Design review of an antibody Fv against an EthD domain-containing protein

The target was an EthD domain-containing protein from Pleosporales.

Target sequence: MSTQSVAIVVAYPSTHPETSEPLQFNMSYYLSHHLPLIERVWAPYGLQSWSINEFQNPCPLTGKTPPYLVQATVYFDTLENFRIALEKAVAETGPDLENFSNVQPVVWVGGEKGTGVVEGVVQ

Starting heavy (HC) and light (LC) chains, each numbered sequentially: VH: QVQLVQSGAEVKKPGASVKVSCRASGYTKTINLIHWVRQAPGQGLEWMGWSILSSGQTNYTQKFQGRVTLTTDTSINTAYMELSRLRPDDTAVYYCARQSYFLYRLSPTGPWGQGTLVTVSS VL: QSVLTQPPSASGSPGQSVTISCTGTSNDVGRFRLLSWYQHHPGKAPKLMIYEAKIRPSGVPDRFSGSKSGNTASLTVSGLQAEDEADYYCNSIGKGARWVFGGGTKLTVL

The two are predicted to dock like this:
């Protein structure tokens, strides 16, 4: 179902780009309040799925601070439907940032170019 | 560049309605909230509500629920504020102001309209 | 319900610094990321001086600065000039993208 979907990446920088304040991200609120809000208000407009990654700081492989500490990926059937979802839900979703992040995210748009599952391994 | 031009001053009697226009000029692909703010003589700034130019969605303060109607005409990029059952204490300068929105990013406010004086007197 | 409390007046002499406070309720922790300050001269539209508590828009003199701590935001005007005499309002953005204004502070330049 998501093979033709559009991926919207929403990533939260590890520091505020203008003030240099460290990211303060309330993951508990985000998972328990913000994402249910997003599902409720965006699903009618083509939201298909989402995933959230929190990156380790410092990175255990490099010893460095990642440039982003939290990444959400949301999948929509079309980019136009994402724009509609934003407009329809702006009053509910936009201000909720104050409740979970002191840094505004960056956003980009992608498309899935492939997926795979290694045979015989189950997580 | 976006500019906001408001309709001219109005004189009304108590009990009437007034409809102030706020025309946006310039191209925008963002979600544009048009906020309405008034200032009565000797009073502070008072937020009334907003409308979204492209969709006509609205939000009002509790104080103005039932008396204010915010509408839009997308063909001419114009927002309207109608205030009904006018009282003398509705005499104020009424401003519109633009704020754009994308996902979580709110722009700084601006531009503002020039203001519209509405005088309500018996 | 948010309430923003400002002192009703402030004053200073030319060249001095004046700080105007804006205090929210105790349950509004973190809300001041979207706090703005407006300068308002009678007969003119309000002018945005600070947004996101600390950021000056283009064209605003650098003698205007904003800060925040807890539930209190501050506007500081350094190098006070006669034209700075105006009303100053703080404004926050809450749920539903609703605005709340403080009561305003009349700044007098002595």
């Amino acid at each position: 179902m998501s093979t033709q979907s559009v991926a919207i990446v929403v990533a939260y920088p590890s520091t505020h780009p203008e003030t240099s304040e460290p990211l303060q991200f309330n993951m508990s609120y985000y998972l328990s309040h913000h994402l249910p809000l997003i599902e409720r208000v965006w699903a009618p407009y083509g939201l298909q799925s989402w995933s959230i990654n929190e990156f380790q700081n410092p990175c255990p492989l490099t010893g460095k601070t990642p440039p982003y500490l939290v990444q959400a990926t949301v999948y929509f059937d079309t980019l136009e439907n994402f724009r509609i979802a934003l407009e329809k839900a702006v009053a509910e979703t936009g201000p909720d940032l104050e409740n979970f992040s002191n840094v505004q995210p960056v956003v980009w748009v992608g498309g899935e170019k492939g997926t795979g599952v290694v045979e015989g391994v189950v997580q | 560049q976006v500019q906001l031009v408001q309709s001219g001053a109005e004189v009304k009697k108590p009990g009437a309605s007034v409809k102030v226009s706020c025309r946006a000029s310039g191209y925008t692909k963002t979600i544009n909230l048009i906020h309405w703010v008034r200032q009565a003589p000797g009073q502070g700034l008072e937020w009334m509500g907003w409308s979204i130019l492209s969709s006509g969605q609205t939000n009002y303060t509790q104080k103005f629920q039932g008396r204010v109607t915010l509408t839009t005409d997308t063909s001419i990029n114009t927002a309207y504020m109608e205030l009904s059952r006018l009282r003398p204490d509705d005499t104020a300068v009424y401003y519109c102001a633009r704020q754009s929105y994308f996902l979580y990013r709110l722009s700084p406010t601006g531009p503002w309209g020039q203001g519209t004086l509405v005088t309500v007197s018996s | 319900q948010s309430v923003l409390t400002q002192p009703p007046s402030a004053s200073g002499s030319p060249g001095q610094s004046v700080t105007i406070s804006c205090t929210g309720t105790s349950n509004d922790v973190g809300r001041f990321r979207l706090l703005s300050w407006y300068q308002h001269h009678p007969g003119k539209a309000p002018k945005l001086m600070i947004y996101e508590a600390k950021i000056r828009p283009s064209g605003v003199p650098d003698r205007f600065s904003g800060s925040k701590s807890g539930n209190t935001a501050s506007l500081t005007v350094s190098g006070l000039q006669a034209e700075d005499e105006a009303d100053y309002y703080c404004n926050s953005i809450g749920k539903g993208a609703r605005w709340v204004f403080g009561g305003g502070t009349k700044l007098t330049v002595l």

All structures and effects on binding here are a model's best guesses, not measurements.

The first mutant had tyrosine in place of HC Ile52, a CDR-H2 residue that grazed the target's Glu87 and Val90. The change made predicted binding weaker. Tyrosine packed on target Val90 and Ala91, but the pose shifted, and hydrogen bonds from HC Ser54 to target Glu87 and from HC Tyr101 to the target's Gly94 backbone disappeared. The ring was probably too bulky.

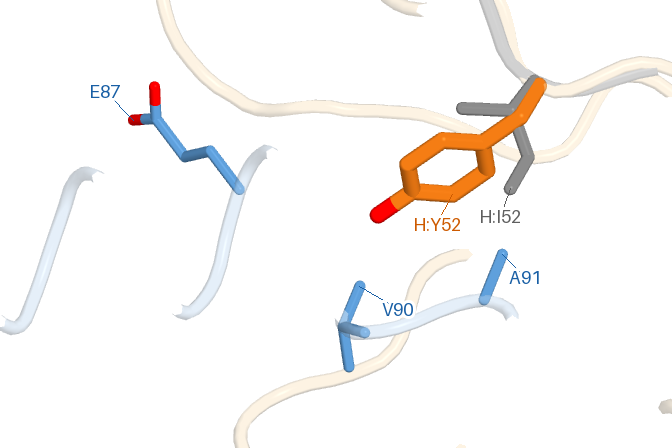
Tyrosine (orange) in place of HC Ile52 (gray) near target Glu87, Val90 and Ala91 (blue), with the old binder laid onto the new pose. Dashes in these pictures mark polar contacts in a single prediction; the text goes by what most predictions agree on, which may be fewer bonds.

Histidine was also tried in place of HC Ile52. This complex was predicted to bind less tightly than the current lead, still the starting design. No reliable pose emerged, though both substitutions suggested that rings fit poorly here.

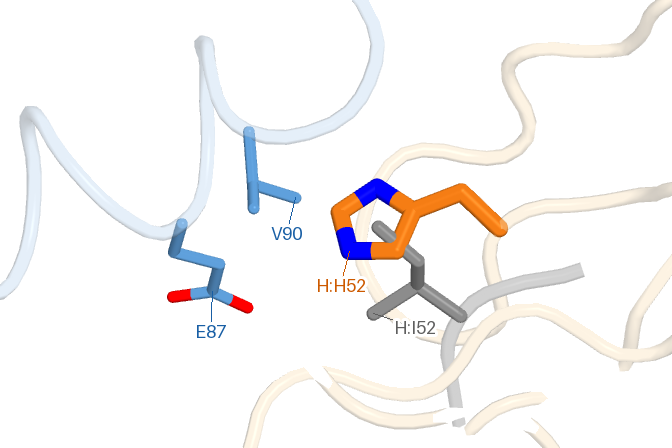
Histidine in place of HC Ile52, with target Glu87 and Val90.

Lysine went in place of LC Glu52, which lay in CDR-L2 and brushed target His16 and Gln104. The complex was expected to form about as readily as before. Lysine only skimmed Gln104, and LC Lys54 lost its salt bridge to target Glu21. Charge apparently mattered little at this edge.

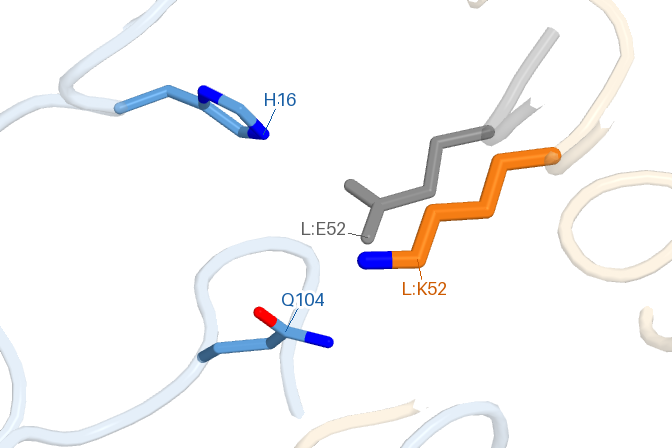
Lysine in place of LC Glu52, with target His16 and Gln104.

In CDR-H1, phenylalanine went in place of HC Ile31, which rested against target Leu86 and Glu87. The short version was likely worse binding. The ring kept Glu87 but traded Leu86 for target Arg83, perhaps giving up a better hydrophobic match.

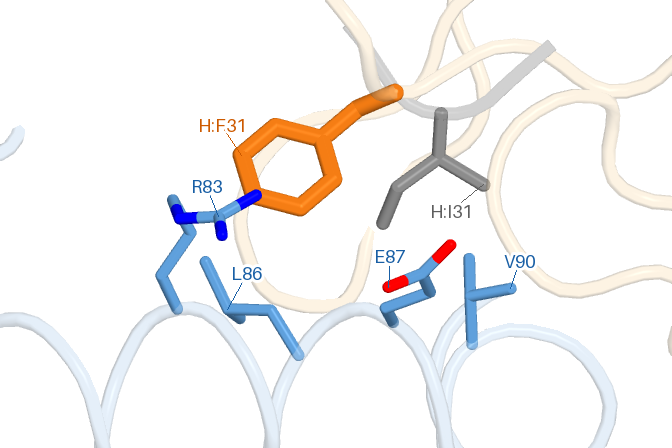
Phenylalanine in place of HC Ile31, with target Arg83, Leu86, Glu87 and Val90.

Another mutant had glycine in place of HC Ser55, a CDR-H2 residue lying against target Glu87. Predicted binding moved downward. Glycine hardly reached Glu87, and new hydrogen bonds elsewhere did not compensate. Removing the side chain may also have loosened the loop.

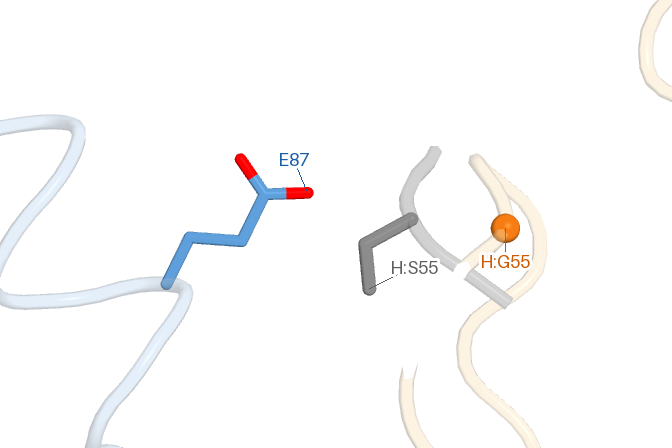
Glycine in place of HC Ser55, with target Glu87.

In CDR-H3, arginine went in place of HC Leu106, which had only a glancing contact with target Gln104. This mutant's predicted binding was stronger, and it became the current lead. Arginine made a backbone hydrogen bond with Gln104, while LC Tyr51 gained a hydrogen bond to target Glu18. The benefit may have come from how the loop settled rather than from the charge.

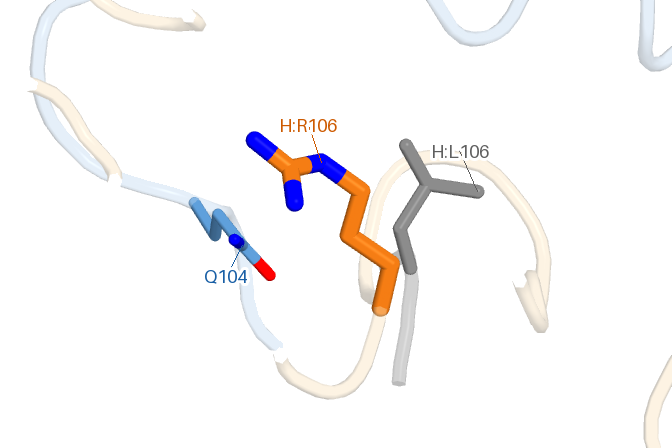
Arginine in place of HC Leu106, with target Gln104.

On that background, isoleucine went in place of HC Arg105, which packed against the target's Pro105. The change made predicted binding much stronger and was carried forward. Isoleucine lay against target Gly94, and their backbones formed a hydrogen bond. HC Leu33, Trp50 and Ile52 all gained packing on target Val90. A compact, nonpolar side chain probably let the binder sit closer to this helical surface.

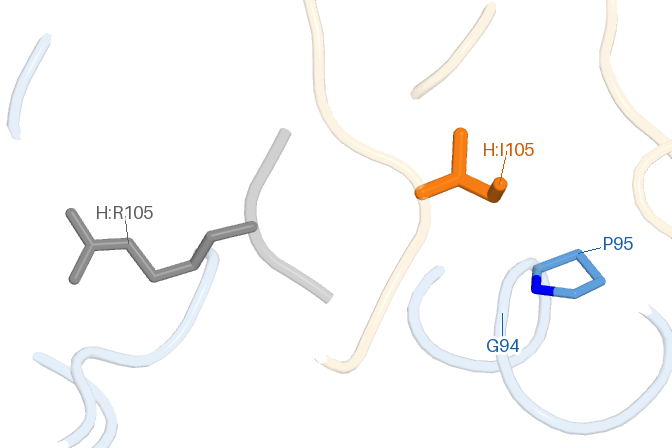
Isoleucine in place of HC Arg105, with target Gly94 and Pro95 and the old binder laid onto the new pose.

Threonine was tried in place of HC Ser55, by then only brushing target Glu87. The complex was predicted to bind far less tightly than the current lead. Threonine found no lasting contact, HC Trp50 came off target Ala91, and LC Arg33 and Leu34 lost contacts with target Glu98. Taken with the glycine mutant, this suggested that the loop needed a small, unbranched side chain.

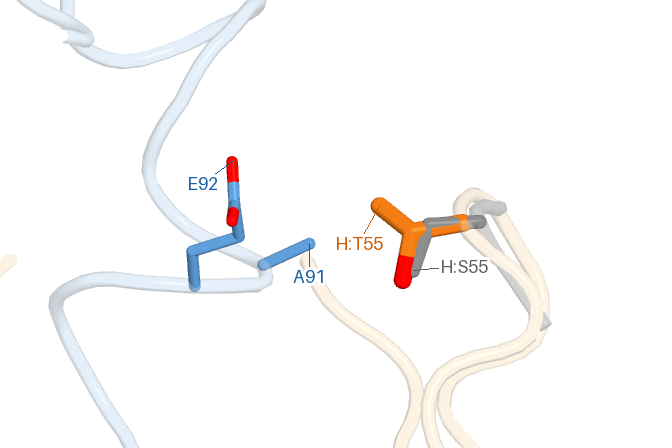
Threonine in place of HC Ser55, with target Ala91 and Glu92 and the old binder laid onto the new pose.

Serine went in place of HC Tyr104, whose CDR-H3 side chain hydrogen-bonded to target His34 and packed among His34, Leu97, Phe100 and Pro105. The complex was expected to form less readily. Serine kept Leu97 and found a hydrogen bond to target Gln104, but probably left most of the pocket empty.

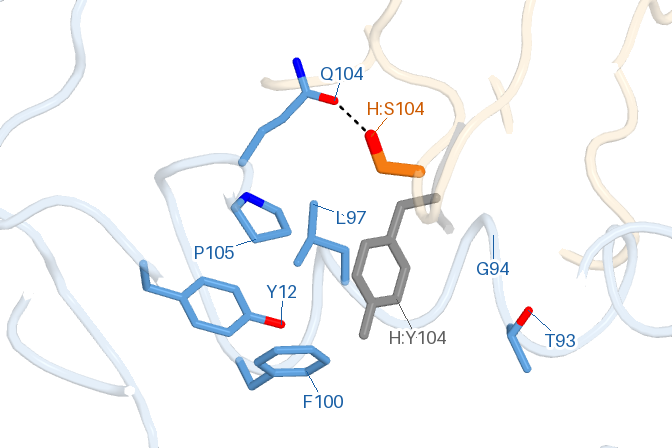
Serine in place of HC Tyr104, with target Tyr12, Thr93, Gly94, Leu97, Phe100, Gln104 and Pro105.

A reversion put leucine in place of HC Arg106, which now packed on target Gln104. In short, binding was likely unchanged, and arginine stayed. Leucine made only slight contact with Gln104, so arginine's earlier advantage seemed to have faded once HC Ile105 was present.

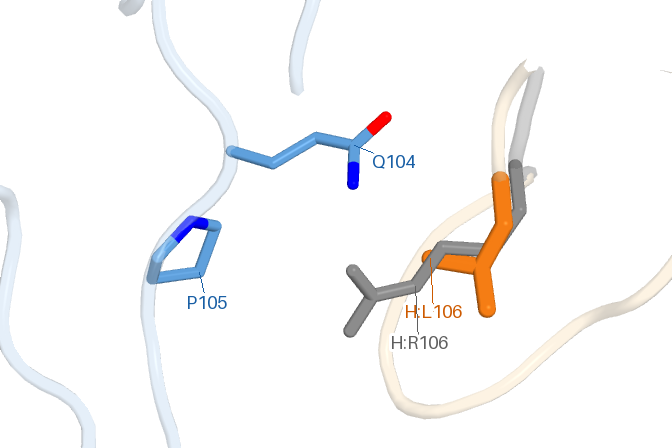
Leucine in place of HC Arg106, with target Gln104 and Pro105.

In the framework, leucine went in place of LC Tyr51, a hydrogen-bond partner of target Glu18. Predicted binding moved in neither direction, and tyrosine was kept. Leucine had no stable target contact, while HC Tyr104 and Ile105 gained packing on target Gly94 and Pro95, respectively. The lost bond was probably dispensable or offset by those gains.

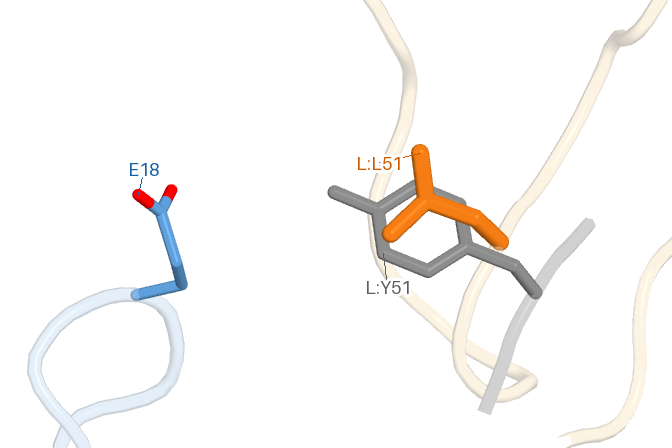
Leucine in place of LC Tyr51, with target Glu18.

Back in CDR-H2, threonine went in place of HC Ser54, which hydrogen-bonded to target Glu87. This mutant's computed binding was stronger, making it the current lead. Threonine preserved the bond, and its methyl group may have steadied the loop. Farther away, LC Asp28 gained packing on target Asn99, and LC Val29 on target Phe100 and Ser101, though LC Arg33 and Gly96 lost backbone hydrogen bonds. The local contacts alone did not explain the gain.

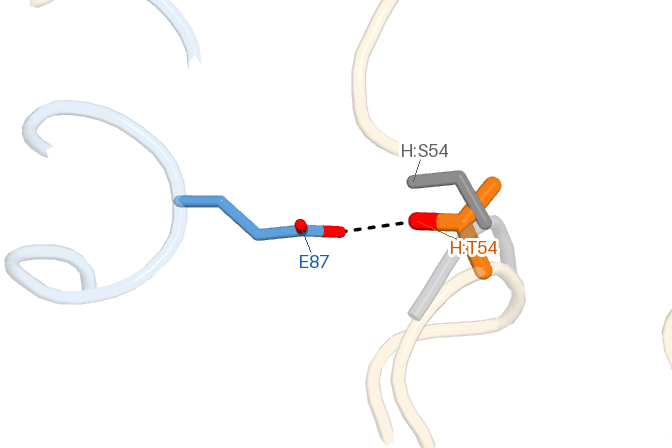
Threonine in place of HC Ser54, with target Glu87.

Alanine was tried in place of LC Leu34, a CDR-L1 residue resting on target Glu98. The change made predicted binding weaker. Alanine still touched Glu98 and added a backbone hydrogen bond, but LC Asp28 and Val29 lost their new packing. Leucine's bulk may have held the loop in position.

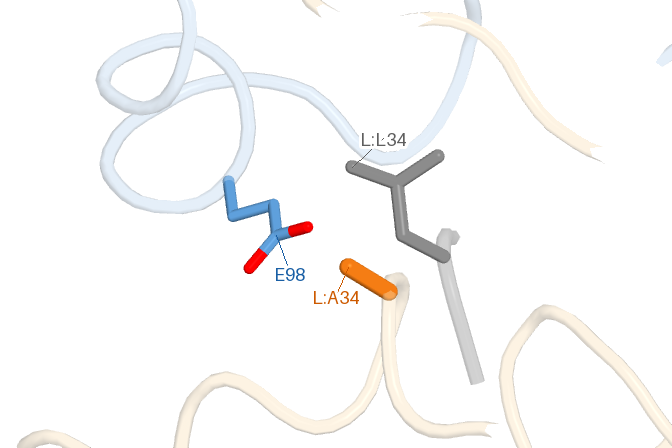
Alanine in place of LC Leu34, with target Glu98.

Arginine went in place of HC Tyr104, which by then hydrogen-bonded to target Tyr12 and His34 and packed against His34, Gly94, Leu97, Phe100 and Pro105. The complex was predicted to bind far less tightly than the current lead. No dependable pose was found. A flexible, charged side chain presumably suited this largely hydrophobic pocket poorly and, like serine, could not replace the ring.

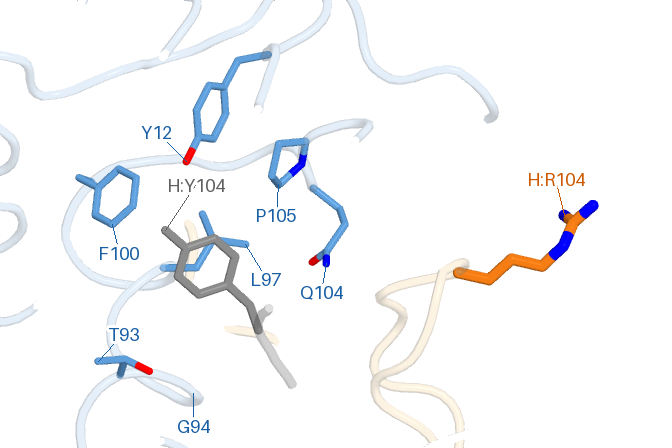
Arginine in place of HC Tyr104, laid onto the earlier design's pose, with target Tyr12, Thr93, Gly94, Leu97, Phe100, Gln104 and Pro105.

The best design combined HC Thr54, Ile105 and Arg106. It had a confidently modelled interface and was predicted to bind far better than the starting design.

Its sequences: VH: QVQLVQSGAEVKKPGASVKVSCRASGYTKTINLIHWVRQAPGQGLEWMGWSILTSGQTNYTQKFQGRVTLTTDTSINTAYMELSRLRPDDTAVYYCARQSYFLYIRSPTGPWGQGTLVTVSS VL: QSVLTQPPSASGSPGQSVTISCTGTSNDVGRFRLLSWYQHHPGKAPKLMIYEAKIRPSGVPDRFSGSKSGNTASLTVSGLQAEDEADYYCNSIGKGARWVFGGGTKLTVL

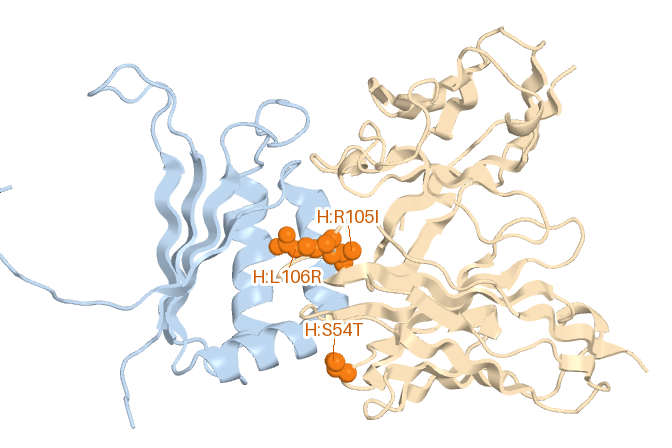
The whole final complex, with the target pale blue, the binder pale orange and the changed side chains as orange spheres.

The predictions favored an interface centered on CDR-H3. HC Tyr104 supplied a ring for the pocket around target Leu97, Phe100 and Pro105, along with hydrogen bonds to target Tyr12 and His34. Compact, nonpolar HC Ile105 against target Gly94 gave the largest step forward. HC Tyr101, Phe102 and Leu103 packed around target Leu86 but were never varied.

Around target Glu87 and Val90, the models preferred threonine at HC 54, serine at HC 55 and isoleucine at HC 31 and 52. Near target Glu98, they preferred leucine to alanine at LC 34. LC 51, LC 52 and, alongside HC Ile105, HC 106 tolerated the alternatives tried. The predictions argued against rings at HC 31 or 52, glycine or threonine at HC 55, a return to arginine at HC 105, and small or charged replacements for HC Tyr104.